Interviewer: What does the starting design look like? It is a nanobody against an ATP-binding protein from Rhodobacterales, numbered sequentially along each chain.

Target: MSKGCYSIHLTQPEDFLSVRGALAGIRDDFLHQGHSAEQFLKIEMVLAEALNNIAEHGGPGVHNSPITIKWQYEQGLFSATLKDNGRPFPTAVIPDRGSPRPDVDDKDLPEGGFGWHIISQLCDSVRYQRSAGQNKLAIGLRA

Starting nanobody: QVQLQESGGGLVQAGGSLRLSCAASGNTDSIFWIGWYRQAPGKEREFVAAIGRLGITLYADSVKGRFTISRDNAKNTVYLQMNSLKPEDTAVYYCASSTGRYWGQGTQVTVSS

The predicted pose of the binder on its target:
Amino acid sequence: MSKGCYSIHLTQPEDFLSVRGALAGIRDDFLHQGHSAEQFLKIEMVLAEALNNIAEHGGPGVHNSPITIKWQYEQGLFSATLKDNGRPFPTAVIPDRGSPRPDVDDKDLPEGGFGWHIISQLCDSVRYQRSAGQNKLAIGLRA
Amino acid sequence: QVQLQESGGGLVQAGGSLRLSCAASGNTDSIFWIGWYRQAPGKEREFVAAIGRLGITLYADSVKGRFTISRDNAKNTVYLQMNSLKPEDTAVYYCASSTGRYWGQGTQVTVSS
Repeated sequence: MSKGCYSIHLTQPEDFLSVRGALAGIRDDFLHQGHSAEQFLKIEMVLAEALNNIAEHGGPGVHNSPITIKWQYEQGLFSATLKDNGRPFPTAVIPDRGSPRPDVDDKDLPEGGFGWHIISQLCDSVRYQRSAGQNKLAIGLRA
Repeated sequence: QVQLQESGGGLVQAGGSLRLSCAASGNTDSIFWIGWYRQAPGKEREFVAAIGRLGITLYADSVKGRFTISRDNAKNTVYLQMNSLKPEDTAVYYCASSTGRYWGQGTQVTVSS
């Protein structure tokens, strides 16, 4: 089993450089633990979309404490938990439990884009919990 | 700053084909996903297809098997090949980043019955 933990402190609104830096760090750690760049392709695209949506749409709270990522990889299964103190995710597009393919046919799509749709399409599992001012997003995908 | 510019829209009969292009310029390293969205007058915008920087593709169920998204990295251009067009595909098609930060101006696609 491979695993890691990474913290991202956003320094400005829409801080794409910090997101790119975190992805590069996670990628390097993944490769150093004996995995290939090809295995990381889908992982990177999912993590990038999740992190960019948190950074762009999480509101003022996303800058007050770090975004944390704990990930693990074993036998082709990648899983990660992302935590942030931004505003709540729109629950209509991210299933609360168990569904790998959430039905997104409601008018209440996320503001700014369809990034949560991309995450729901690429992940085999997506779970979301909001408590005590914190978002917890758990994802799983085959890579 | 990134600029997205669509081209290739037009009028076509049902069953026909069109190919849309989205040329990206500027600091494109900040964009991980580029996609096509469409919006008919008075309706919500609808995801159509997306392609990631590393070549992974996604399609809405309504277009799967009929539309193909692709990219030419040398030209920084994303393409949407639309086959077997239906009147329901009539919309303004927008090229956009998946987070909604960058949008093109849109290109009209009209499918006549």

Designer: It sits against a largely helical surface. In CDR1, F32 and W33 flank target M45, which CDR2's L54 and I56 also touch. Framework Y37 and F47 meet target F114, while CDR3 reaches the target's acidic E14, E49 and E56. All structures and outcomes here are computed predictions, plausible but unmeasured. Each step is compared with the parent sequence, the best so far.

Interviewer: What does F32→R do in CDR1?

Designer: It ranks worse. The phenylalanine lies against target R20, L23, M45 and A48, and with arginine the nanobody has no reliable placement. A positive charge probably suits this mostly greasy patch poorly.

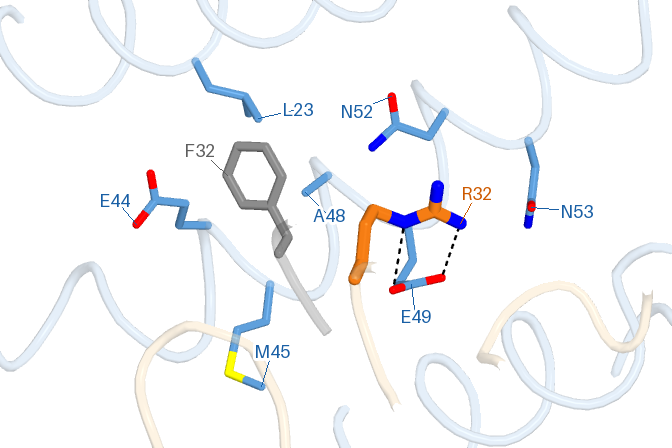
F32→R near target L23, M45 and A48, with the old side chain gray, the new one orange and target residues blue. Here and below, any dashes link polar atoms that lie close in one sampled model; some don't hold up in repeat predictions, and the text doesn't count them.

Interviewer: And F32→K with G100→S in CDR3?

Designer: That is predicted to bind far worse, again without a dependable pose. Lysine also replaces the ring with a charge, and serine adds bulk where glycine skims target G112 and G113. Either could contribute.

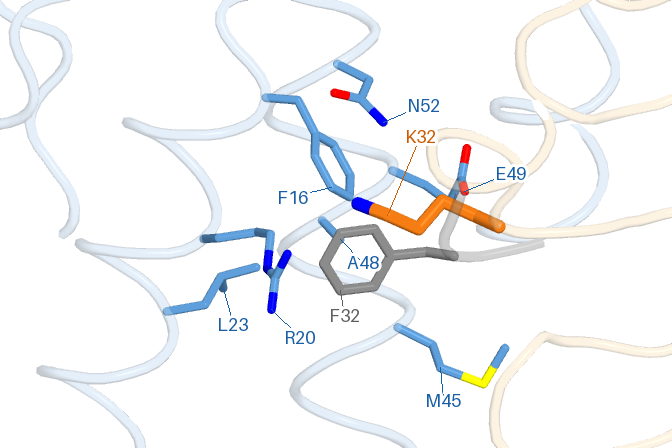
F32→K near target R20, L23 and M45.

Interviewer: What about S30→I and F32→Y, both in CDR1?

Designer: The pair ranks better and becomes the parent sequence. Serine has no stable partner, whereas isoleucine reaches target F16. Tyrosine keeps the ring's contacts and adds target E44. Both plausibly cover more surface, though the credit can't be divided.

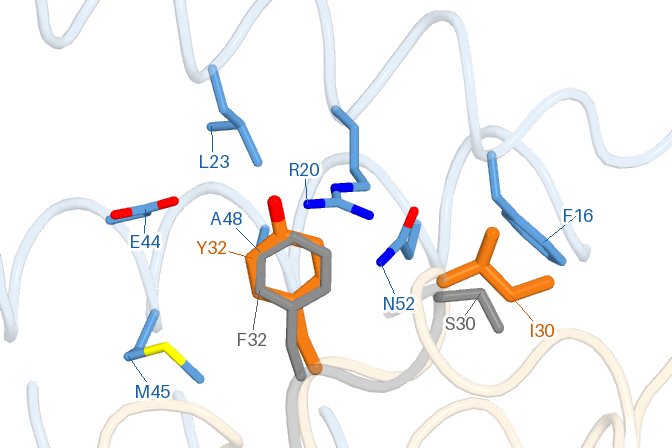
S30→I and F32→Y near target F16, L23, E44 and M45.

Interviewer: How do R53→Y in CDR2 and T99→Y in CDR3 fare?

Designer: They rank worse. Removing R53 relieves a like-charge pairing with target R20, but its replacement makes little contact. Y99 meets target F16 and N52 while giving up threonine's contacts with N53, E56 and H57. The nanobody shifts, suggesting the extra bulk fits awkwardly.

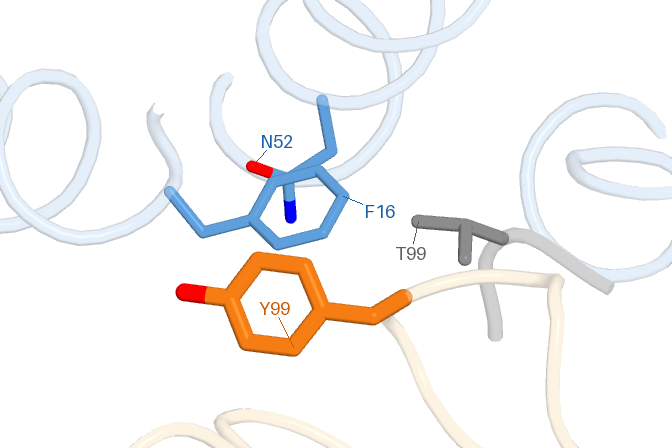
T99→Y near target F16 and N52, with the old binder overlaid on the new pose.

Interviewer: What happens with G35→T in CDR1?

Designer: It is predicted to bind worse. Glycine grazes target F114 and threonine only grazes I118, while binder Y37 loses its hydrogen bonds to the backbone of target G113 and F114. The added side chain may crowd that area.

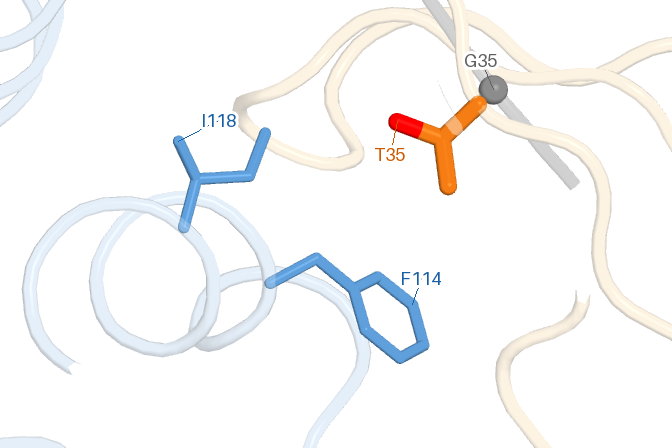
G35→T near target F114 and I118.

Interviewer: And L58→M in CDR2 with S98→E in CDR3?

Designer: This step ranks far worse, with no trustworthy pose. L58 normally rests against target I118, Q121 and L122, and S98 hydrogen-bonds to target E49. Glutamate beside E49 could be repelled, but the methionine may matter too.

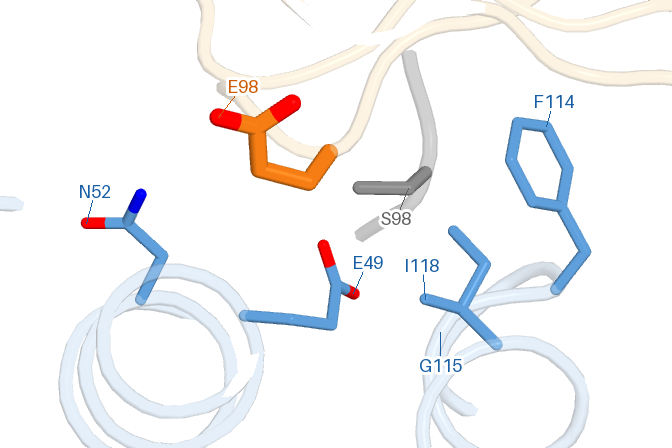
S98→E near target E49 and F114, with the variant overlaid on the earlier pose.

Interviewer: What comes of I30→R with Y32→L?

Designer: They are predicted to bind far worse, and the placement becomes uncertain. The swaps remove both the isoleucine against target F16 and the ring spanning target L23 to A48, so CDR1 presumably loses much of its hold.

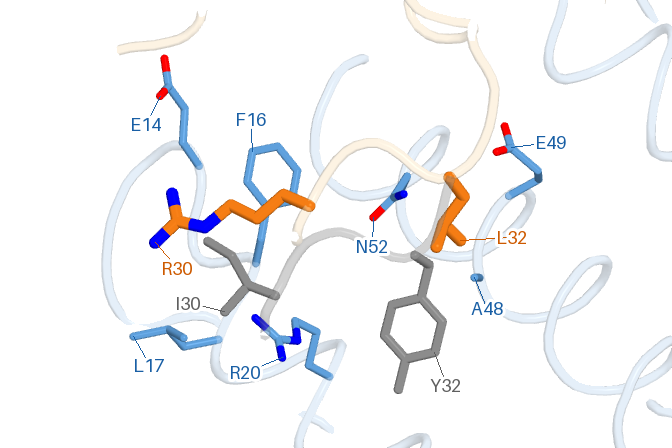
I30→R and Y32→L near target F16, R20 and A48.

Interviewer: How about L54→R and I56→N in CDR2?

Designer: The result ranks worse. Arginine keeps target L41 and M45 and forms a salt bridge with E44. Asparagine, however, loses isoleucine's contacts with target L41 and K42 and hardly reaches M45. The salt bridge may not repay the lost nonpolar contact.

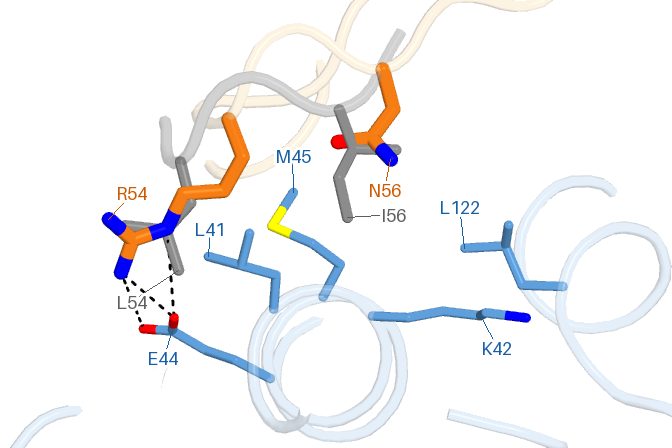
L54→R and I56→N near target L41, K42, E44 and M45.

Interviewer: And Y32→L paired with T99→I?

Designer: That ranks far worse. Of tyrosine's partners, leucine keeps only target A48. Isoleucine touches target F16 and N52 but drops N53, E56 and H57. The nanobody moves, and its I30 leaves target F16. Being hydrophobic seems insufficient without the appropriate shape.

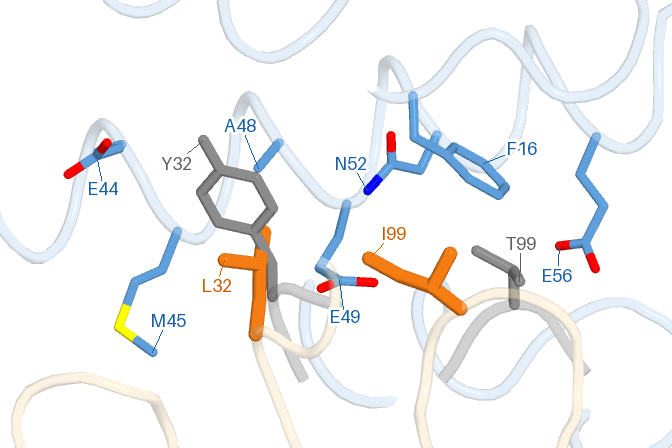
Y32→L and T99→I near target F16, A48, N52 and E56.

Interviewer: What about W33→Y in CDR1 with R101→S in CDR3?

Designer: They are predicted to bind worse, in a different pose. Tyrosine hydrogen-bonds to target E49 but lacks tryptophan's reach to I118 and L122 and its bond to the M45 backbone. Serine gives up arginine's salt bridges with target E14 and E56.

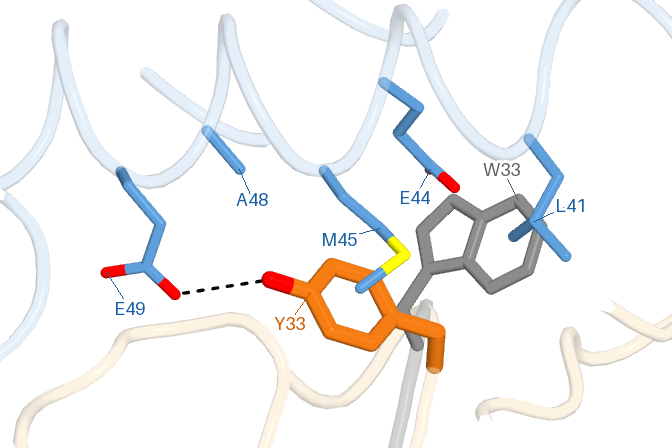
W33→Y near target M45 and E49, with the old binder overlaid on the new pose.

Interviewer: What does R101→N do alone?

Designer: It ranks about the same, so the parent sequence stays. Both salt bridges go, but new contacts, including binder W33 with target F114 and binder T99 with target F16, may compensate. That hints that W33→Y was the costlier swap in the previous step.

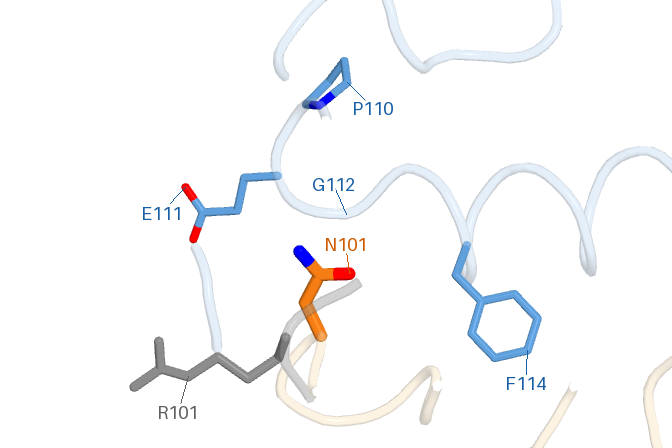
R101→N near target E111 and G112, with the old binder overlaid on the new pose.

Interviewer: And G52→F in CDR2 with G100→N?

Designer: The pair ranks far worse. Phenylalanine presses against target M45, which glycine only brushes, but the nanobody shifts and its Y32 and W33 lose interactions with that methionine. Asparagine finds no lasting partner. One or both sites may lack room.

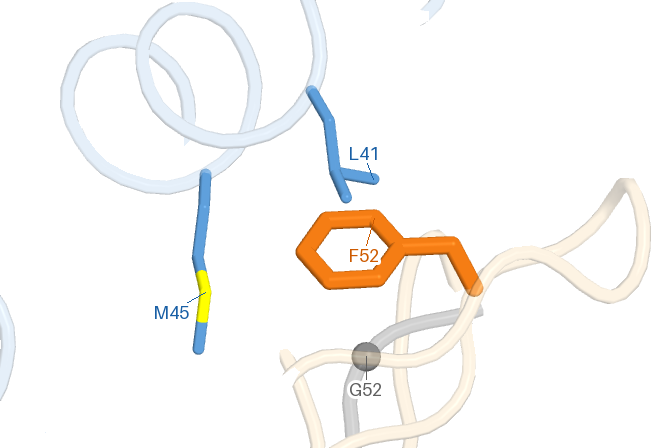
G52→F near target L41 and M45.

Interviewer: How do L54→Y in CDR2 and A96→V in CDR3 fare?

Designer: They are predicted to bind better, and both join the parent sequence. Tyrosine retains leucine's contacts with target L41, E44 and M45 and adds a hydrogen bond to E44. Valine settles against target F114, which alanine scarcely reaches. Together they appear to outweigh some hydrogen bonds lost elsewhere.

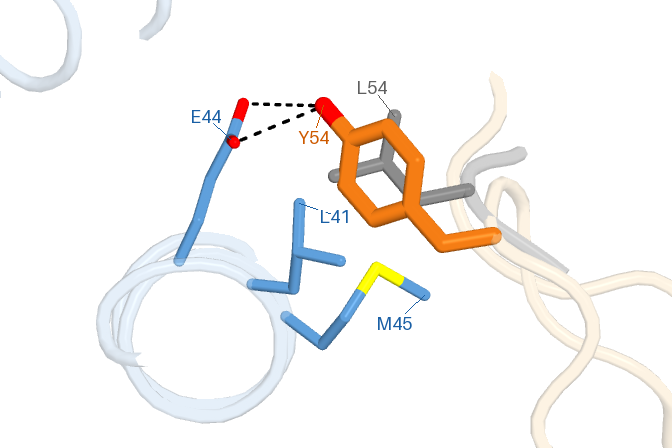
L54→Y near target L41, E44 and M45.

Interviewer: What about I30→R with Y32→D?

Designer: That ranks far worse. Residue 30 trades its contact with target F16 for a backbone hydrogen bond to R20. Y32 hydrogen-bonds to target E44 in the parent sequence, whereas aspartate puts a like charge there and removes the ring. The binder moves, possibly from both repulsion and lost packing.

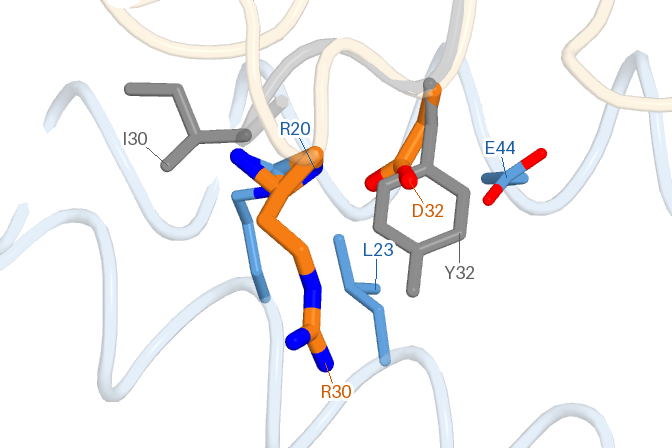
I30→R and Y32→D near target R20, L23 and E44, with the old binder overlaid on the new pose.

Interviewer: And S98→V by itself?

Designer: This swap is predicted to bind better and is carried forward. Serine's hydrogen bond to target E49 and contact with F114 give way to valine against F16 and N52. Binder T99 gains a backbone hydrogen bond to target E49, and binder W33 regains its bond to target M45. A compact nonpolar group seems to seat the loop better.

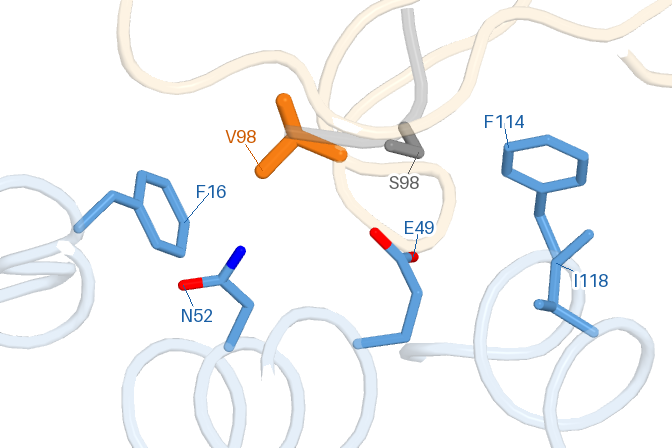
S98→V near target F16, E49, N52 and F114.

Interviewer: What happens with I56→V and V98→S?

Designer: They rank far worse. Serine recovers target E49 and F114 but abandons F16 and N52, while the shorter residue 56 touches target M45 instead of K42. This fits valine's advantage at 98, though I56→V may add to the loss.

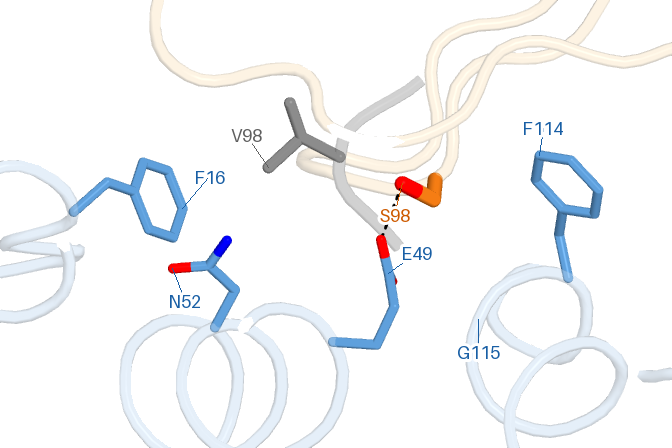
V98→S near target F16, E49, N52 and F114.

Interviewer: And R101→G?

Designer: It is predicted to bind far worse, with no convincing pose. In this parent sequence, arginine lies against target F16 and E56 and forms a salt bridge with E14. Asparagine was tolerated in an earlier one, so charge may not be the whole explanation. Glycine could loosen the loop, or the F16 contact may now matter.

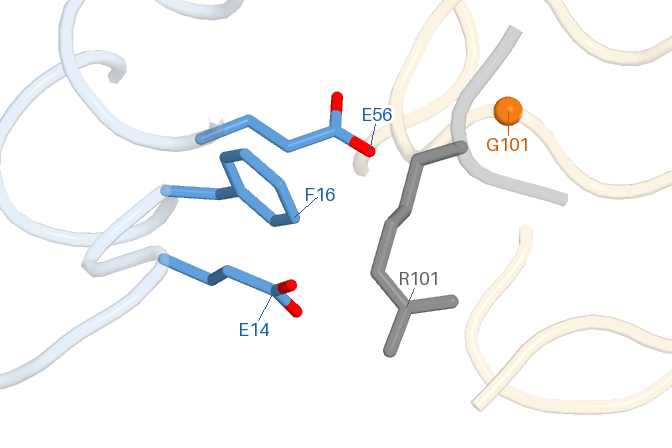
R101→G near target E14, F16 and E56.

Interviewer: What about W33→V with S97→W in CDR3?

Designer: This step ranks far worse. Valine keeps most of W33's partners but loses target L122 and the bond to the M45 backbone. The new tryptophan reaches target F16, where serine only skims F114, yet binder Y32 and R53 lose target M45. The added contact apparently can't make up for those losses.

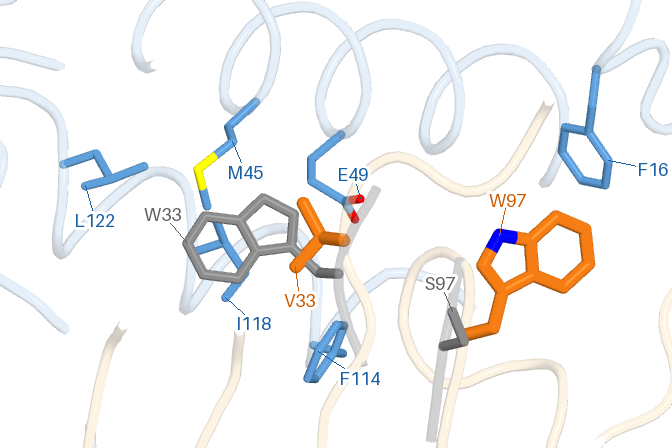
W33→V and S97→W near target F16, M45, F114 and L122.

Interviewer: Which design comes out best overall?

Designer: The one carrying S30→I, F32→Y, L54→Y, A96→V and S98→V. It ranks far better than the start, and its interface is predicted with confidence.

Final nanobody: QVQLQESGGGLVQAGGSLRLSCAASGNTDIIYWIGWYRQAPGKEREFVAAIGRYGITLYADSVKGRFTISRDNAKNTVYLQMNSLKPEDTAVYYCVSVTGRYWGQGTQVTVSS

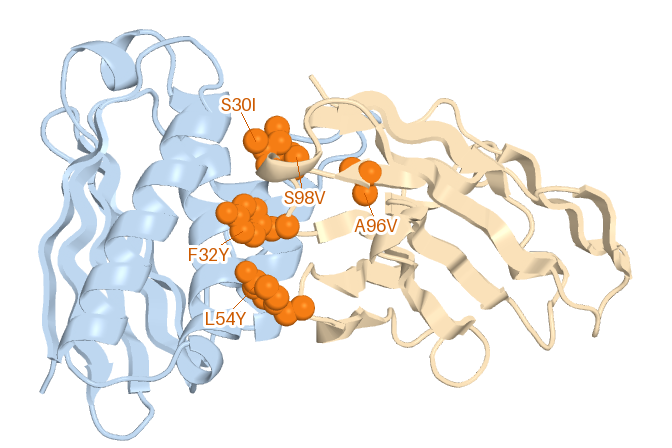
The final complex, with the target pale blue, the binder pale orange and side chains that differ from the start as orange spheres.

Interviewer: So what does this target want from a binder?

Designer: The predictions favor aromatic rings around target M45: tryptophan at 33, and tyrosines at 32 and 54 beside target E44. They favor branched nonpolar side chains at 30 and 98 against target F16, at 96 against target F114, and at 56 and 58 along the helices. T99 suits the target's polar E49, N52 and E56, and R101 pairs with target E14, although asparagine is tolerated there in an earlier design.

They disfavor charged or smaller residues at 32, replacing W33, glutamate at 98, glycine at 101, and added bulk at 35, 52, 99 or 100. Many of those swaps come in pairs, so the firmest lessons are the isolated ones: avoid arginine at 32, threonine at 35 and glycine at 101, and prefer valine to serine at 98.